The target was a DUF4388 domain-containing protein from Bdellovibrionota.

Target sequence: MSEGLLNILEEQSAMGFTGKINVLLQKNSQSFAVVLMLEGQLIHCLGANKSGEKAMLDLIFQDVSSTYDFKLVVEPEVVSAEEGIFTWSVSDLKKKSRNVYENYLKNQKLRPPNNLKLLVNADFIIKGSDVLHHEFDVLSTISDYSRVQDIYENCALLEYEITHALVSLRKKGAIKVLAGG

Starting minibinder sequence: MEEEEEDEDDEEERRFYKRVMKRFKRIFKALRKEFRRLGISEEEIEDRLNRAFRSLAQIFRRIRR

Folding the sequences together gives this model.
Amino acid sequence: MSEGLLNILEEQSAMGFTGKINVLLQKNSQSFAVVLMLEGQLIHCLGANKSGEKAMLDLIFQDVSSTYDFKLVVEPEVVSAEEGIFTWSVSDLKKKSRNVYENYLKNQKLRPPNNLKLLVNADFIIKGSDVLHHEFDVLSTISDYSRVQDIYENCALLEYEITHALVSLRKKGAIKVLAGG
Amino acid sequence: MEEEEEDEDDEEERRFYKRVMKRFKRIFKALRKEFRRLGISEEEIEDRLNRAFRSLAQIFRRIRR
């Protein structure tokens, strides 16, 4: 029975670990994320398209969802508090991750199909309608990546935030669905 | 109180994005008018406006960092 990332992080935290925890994909050892810990506290996380708190939460979400199999390489090293952008205990991470997963469950059936292609509706922009921060981020991502799969993989938001934004943007008339998916 | 401070930050963020979208509106109206004057098809105009949105959005995301 394998332990999840949270259990491993808890063990490192209990030892007062200071350093980097490299998170690699099991299948090819490619780097997925780097976690910084200072005296047992989580202070930063760097992923491919996310950093900080979102990257930390996304990492746990991907592990819990079994999207990938991860392995960890623990590297003790000097870490200054100035490198950190947050300070969380592993207990804090557990609570936040539970909330992320609950929100994912509430929104998962609203997720569009992966092969669907989306376009920003220029008429929405010309109308001058307001958007929220995460809605703007999703619109920006759509302008770079039209396929839903690519939008979710390249947006710097959590999956449920992307889904929530897409639902809201569709209601506002901000996106068009392209034929030929 | 902490919640009031967060509410003020949220309101400032909403005002920022409202100004951004208002600026995008003016730019898009001008671009669409010019593209139509040049005889460009509506399909091509939509594509050009999408590329313009991408460029402008990237600039504003950098400013917010």

Every structure and binding outcome described here was computed rather than measured.

## Round 1: M21W + N50Q

Predicted binding by the M21W + N50Q variant surpassed that of the starting design, making it the current lead. Binder M21 had touched only target V131 and F136. Tryptophan also reached target F124, I125, D130 and L139 and hydrogen-bonded to the S129 backbone, while binder Q50 preserved a hydrogen bond to the target V120 backbone. The larger indole probably filled this mostly nonpolar site better, although neither substitution was tested alone.

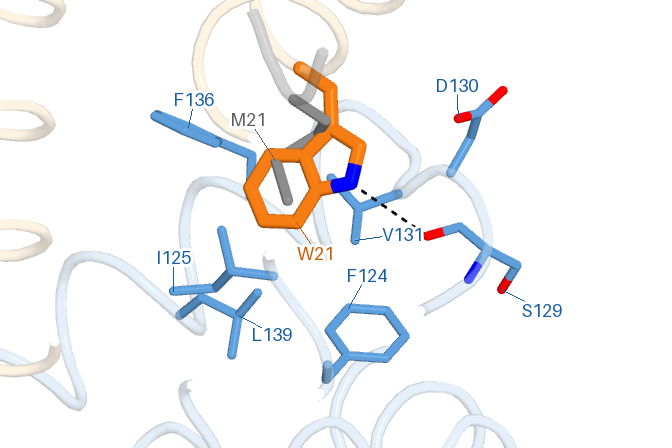
M21W near target F124, V131 and F136, with the old side chain gray, the new one orange and target residues blue. Here and below, any dashes link polar atoms that lie close in one sampled model; the text goes by what most predictions agree on, which may be fewer bonds.

## Round 2: M1E + Y17K + R32Q

Relative to the current lead, M1E + Y17K + R32Q weakened the predicted association. Binder K17 gained a salt bridge to target D137, but R32Q removed one to target D123, and binder position 1 made no steady contact. Hydrogen bonds from binder E13 and W21 also disappeared, so the losses may have outweighed the new charge pair.

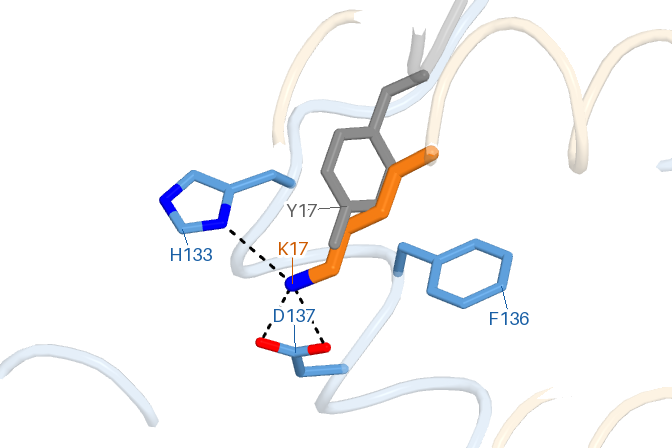
Y17K beside target H133, F136 and D137.

## Round 3: R32S + Q50L + R54F

One would expect the R32S + Q50L + R54F variant to bind far more weakly than the current lead. It could not be placed reliably on the target. The original side chains had formed salt bridges with target D123 and D144 and a hydrogen bond to the V120 backbone, suggesting that these polar links mattered collectively.

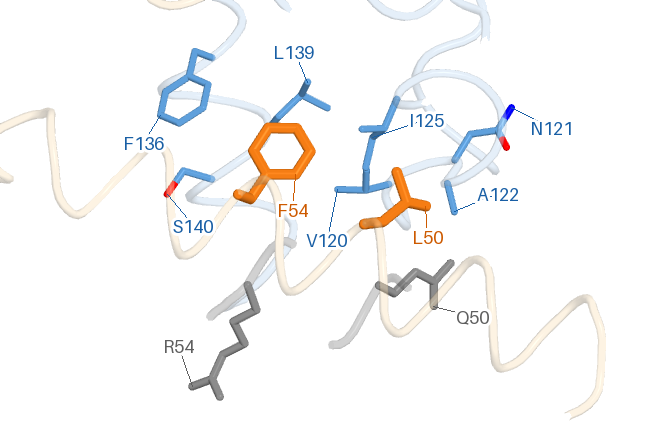
R54F and Q50L, laid onto the earlier design's pose, near target V120, A122 and S140.

## Round 4: E13D + K25E + R61S

With E13D + K25E + R61S, predicted binding moved sharply downward from the current lead. Binder D13 still hydrogen-bonded to target H133, but glutamate at position 25 could not donate lysine's hydrogen bond to the target G128 backbone. R61S gave up target S140 and D144. Removing two positive charges probably suited this acidic surface poorly.

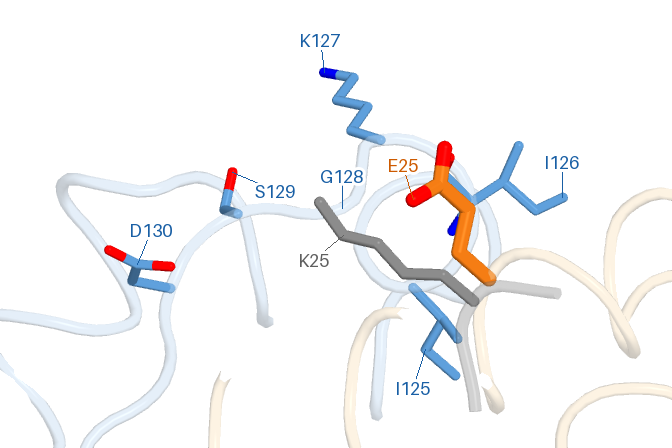
K25E beside the target segment from I125 to D130.

## Round 5: F28A + A57L + R61E

For F28A + A57L + R61E, modelled binding was far weaker than that of the current lead, and no dependable complex emerged. Binder F28 had covered target I125 and I126, which alanine could hardly do. Leucine may have crowded target S140, and R61E put an acid where arginine had paired with target D144.

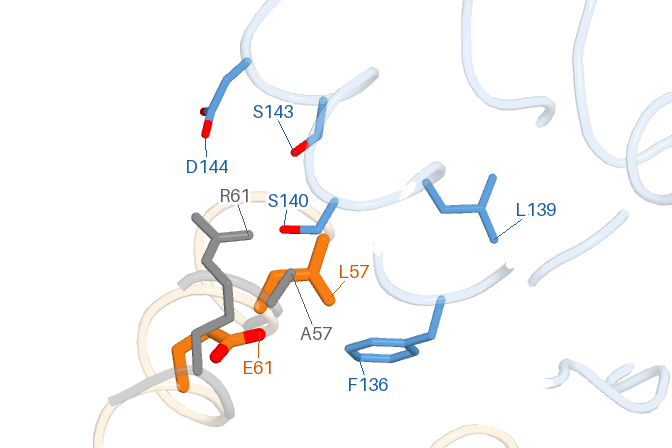
A57L and R61E near target F136, S140 and D144.

## Round 6: K29E + R54N

Predicted binding by the K29E + R54N variant trailed far behind that of the current lead, and its placement was uncertain. Binder K29 had rested against target I126, and binder R54 had paired with target D144. Losing that salt bridge while making the binder more negative was a plausible cause.

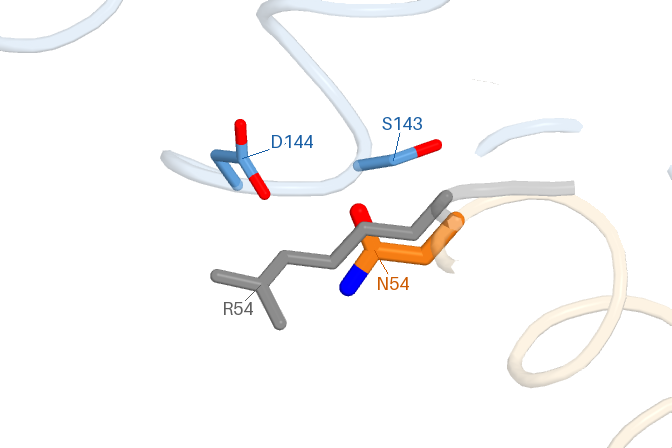
R54N beside target S143 and D144.

## Round 7: F24W + K29A

Relative to the current lead, F24W + K29A weakened the modelled association. Binder W24 met target F136 as phenylalanine had, whereas binder A29 scarcely reached target I126. Binder K18 also lost contact with target D130. Reduced packing around I126 may have contributed, but the two substitutions were not separated.

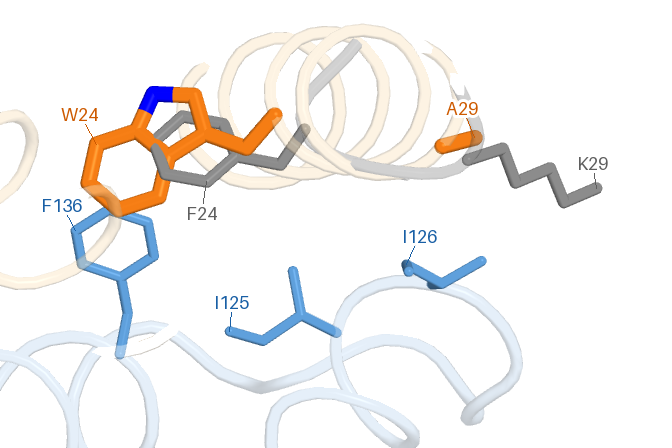
F24W and K29A with target I125, I126 and F136.

## Round 8: Y17K + A57V + F60L

One would expect the Y17K + A57V + F60L variant to bind more tightly than the current lead, which it replaced. Binder K17 exchanged tyrosine's hydrogen bond to target H133 for a salt bridge with D137, while still lying against H133 and F136. Binder V57 and L60 kept contact with target S140 and F136, respectively. Because Y17K had also appeared in round 2, the accompanying changes evidently mattered; valine may have fitted against S140 more snugly than alanine.

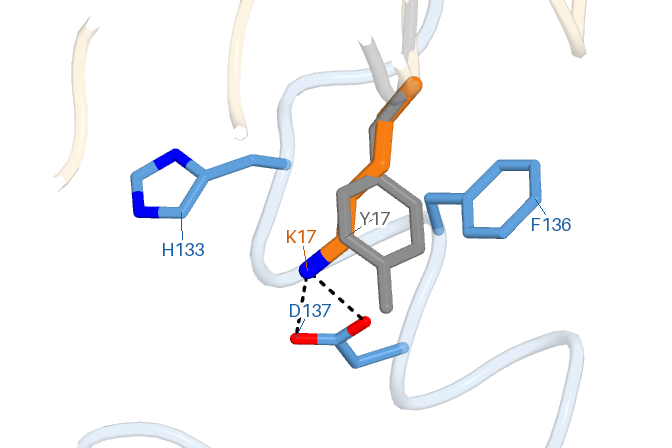
Y17K near target H133, F136 and D137, with the old binder laid onto the new pose.

## Round 9: D9M + F53V

D9M + F53V sent predicted binding steeply downward from the current lead, leaving no trustworthy binding arrangement. Binder D9 had lacked a steady partner, whereas binder F53 had spanned target V120, I125, L139 and S143. Valine was probably too small to occupy that largely hydrophobic patch.

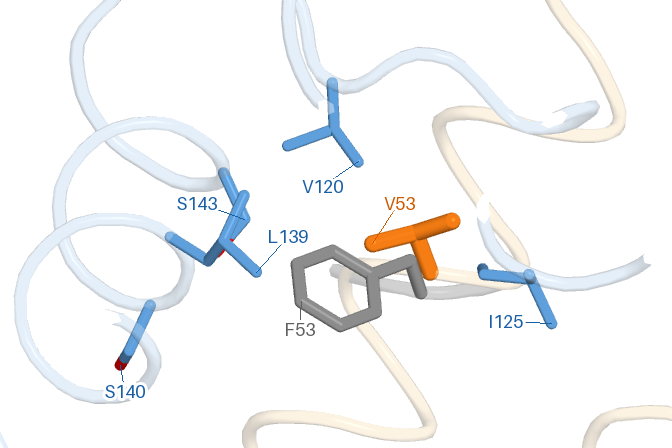
F53V among target V120, I125, L139 and S143.

## Round 10: E6L + F28M + V57A

For E6L + F28M + V57A, computed binding was weaker than that of the current lead. Binder position 6 had no steady contact, binder M28 retained target I125 and I126, and binder A57 retained target S140. Binder K25 lost a hydrogen bond, but others formed elsewhere. The contacts offered no clear explanation, though reduced bulk at position 57 was a candidate.

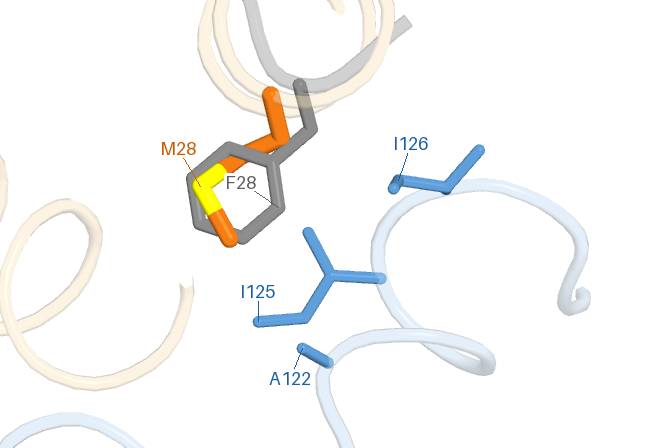
F28M near target A122, I125 and I126.

## Round 11: E2Q + V57Q + L60I

Predicted binding by the E2Q + V57Q + L60I variant resembled that of the current lead, which was retained. Binder Q57 hydrogen-bonded to target S140 and reached S143, while binder I60 lost touch with target F136. Gain and loss may have cancelled, with binder position 2 remaining outside the interface.

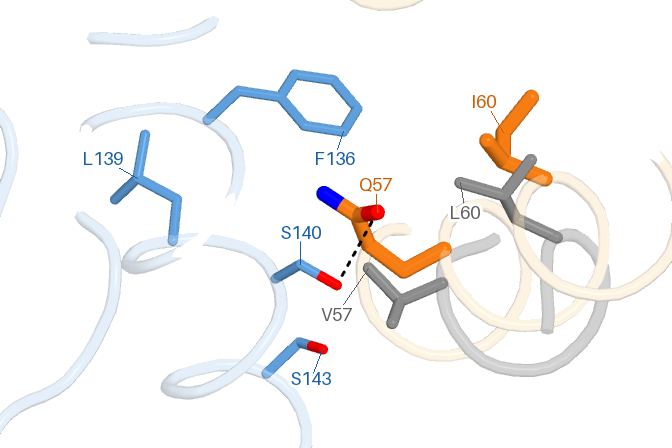
V57Q and L60I near target F136, S140 and S143.

## Round 12: W21F + F24H

Relative to the current lead, W21F + F24H greatly weakened the predicted association, and the binder's position became unreliable. Binder W21 had contacted target F124, I125, V131, F136 and L139, with binder F24 also against F136. A smaller ring beside a more polar one likely undermined this hydrophobic cluster.

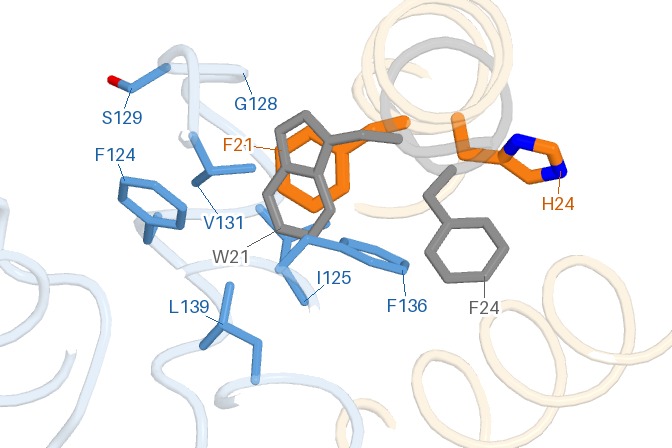
W21F and F24H among target F124, V131, F136 and L139.

## Round 13: F24W + F28M + R32Q

The F24W + F28M + R32Q variant would be expected to bind more tightly than the current lead, and it was carried forward. Binder W24 stayed against target F136, and binder M28 against target I125 and I126. R32Q surrendered the salt bridge with target D123 but removed a positive charge near target K127. Each substitution had previously appeared in a losing combination, so their value apparently depended on what accompanied them.

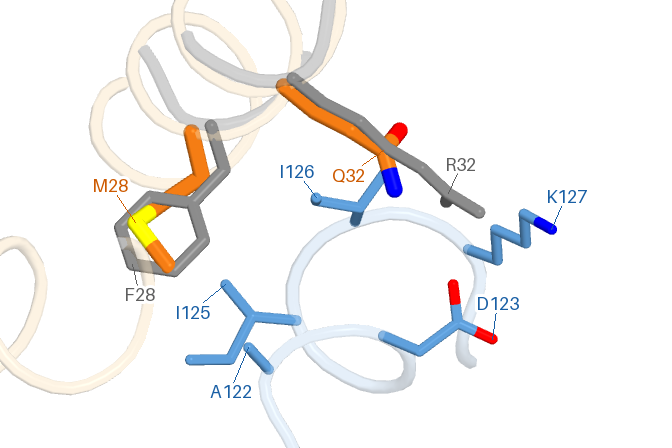
F28M and R32Q near target D123, I125, I126 and K127.

## Round 14: R14T + K29R + F53I

With R14T + K29R + F53I, predicted binding moved downward from the current lead. Binder R29 gained a hydrogen bond to the target I126 backbone, but binder T14 only grazed target H133. Binder I53 picked up target A122 while losing L139 and S143, and binder E46 and R54 each lost a polar link. As in round 9, phenylalanine's reach seemed hard to replace.

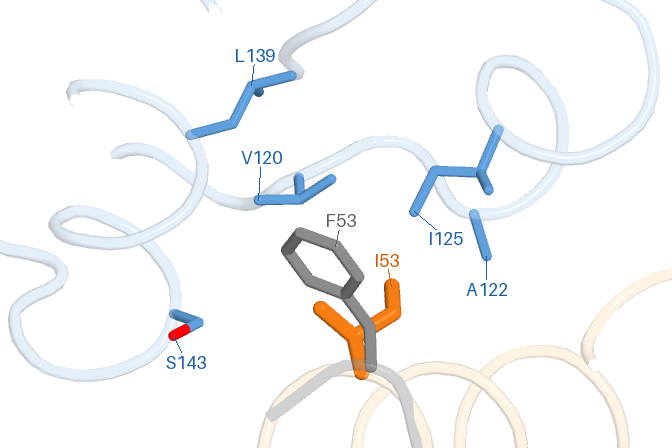
F53I among target V120, A122, I125, L139 and S143.

## Round 15: M1E + E11L + D47R

For M1E + E11L + D47R, modelled binding was on par with that of the current lead, which stayed in place. None of these binder positions steadily contacted the target before or after substitution, which probably explained their tolerance.

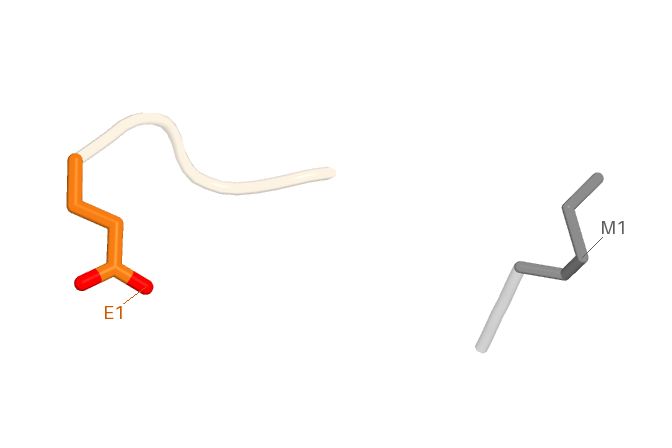
M1E, with the old binder laid onto the new pose and no target residue near enough to draw.

## Round 16: K17A + K29R + Q58M

Predicted binding by the K17A + K29R + Q58M variant fell far short of that of the current lead. Binder A17 kept target F136 but lost H133 and the D137 salt bridge, and binder M58 lost glutamine's hydrogen bond to target D144. A new bond from binder R29 to the target I126 backbone apparently could not compensate for the losses at both aspartates.

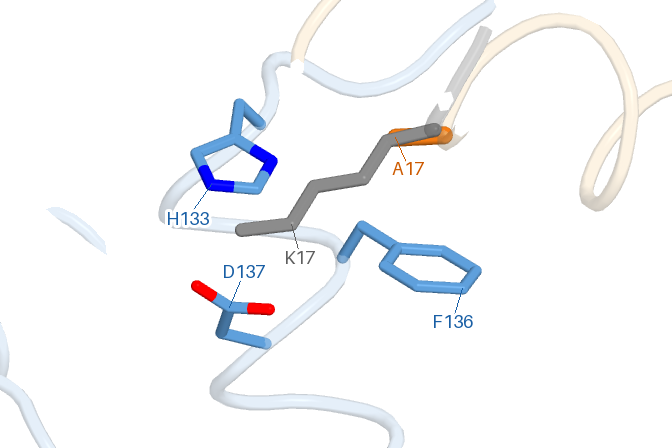
K17A beside target H133, F136 and D137.

## Round 17: K17Y + V57A + R61K

Relative to the current lead, K17Y + V57A + R61K greatly weakened the computed association. Binder Y17 could not form the salt bridge with target D137, and binder A57 offered less bulk against target S140. Binder K61 still paired with target D144 but lost the hydrogen bond to the S140 backbone, suggesting that arginine supplied more than charge.

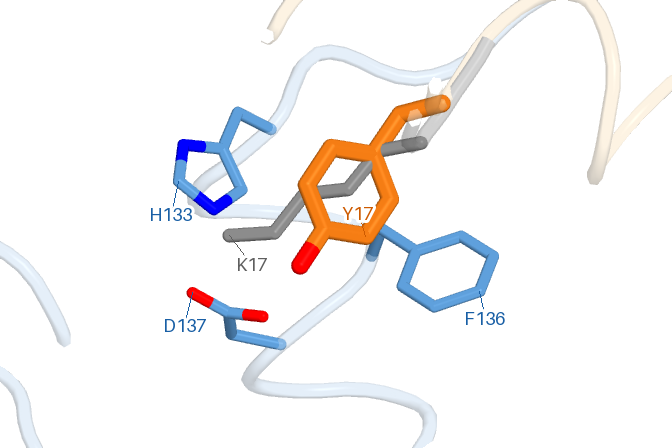
K17Y beside target H133, F136 and D137.

## Round 18: R14K + E46F + R61F

One would expect the R14K + E46F + R61F variant to bind far more weakly than the current lead. Binder K14 maintained contact with target H133. Binder F46 lay against target L119, N121 and A122 but forfeited the A122 backbone hydrogen bond and K176 salt bridge, while binder F61 lost the pairing with target D144. Aromatic packing appeared a poor replacement for these polar interactions.

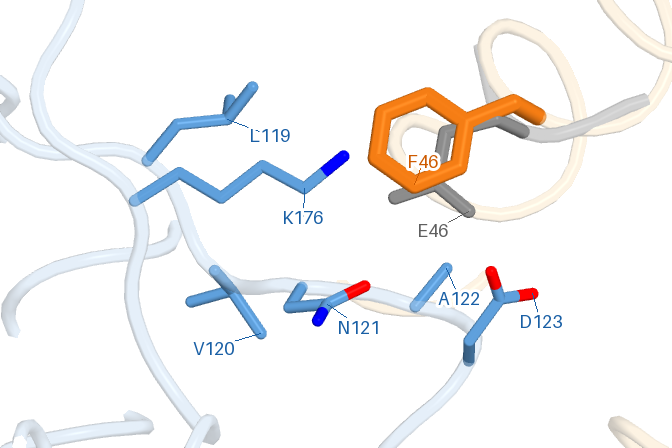
E46F near target L119, N121, A122 and K176.

## The resulting design and the target's preferences

The best design overall came from round 13 and was predicted to bind far better than the starting sequence. It carried Y17K + M21W + F24W + F28M + R32Q + N50Q + A57V + F60L.

Final sequence: MEEEEEDEDDEEERRFKKRVWKRWKRIMKALQKEFRRLGISEEEIEDRLQRAFRSLVQILRRIRR

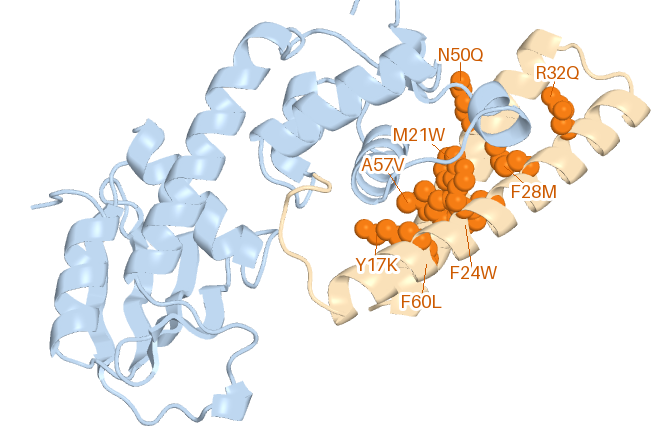
The final complex, with the target pale blue, the binder pale orange and side chains that differ from the start as orange spheres.

Because substitutions were always combined, preferences at single positions remain inferences. The predictions favored two large aromatic anchors on the binder: W21 in the first helix, against target F124, I125, V131, F136 and L139, and F53 in the second, against target V120, I125 and L139. Around them, they favored hydrophobic side chains at binder positions 24, 28 and 60, a long side chain at 29, and valine or glutamine at 57.

At the polar margins, the predictions favored binder K17 opposite target D137, binder R54, Q58 and R61 around target D144, and binder E46 opposite target K176. Hydrogen-bond donors at binder positions 25 and 50 suited the target backbone at G128 and V120. The changes to avoid, according to the predictions, were shrinking either aromatic anchor, replacing these polar partners with short or nonpolar side chains, and introducing acids at binder positions 25, 29 or 61.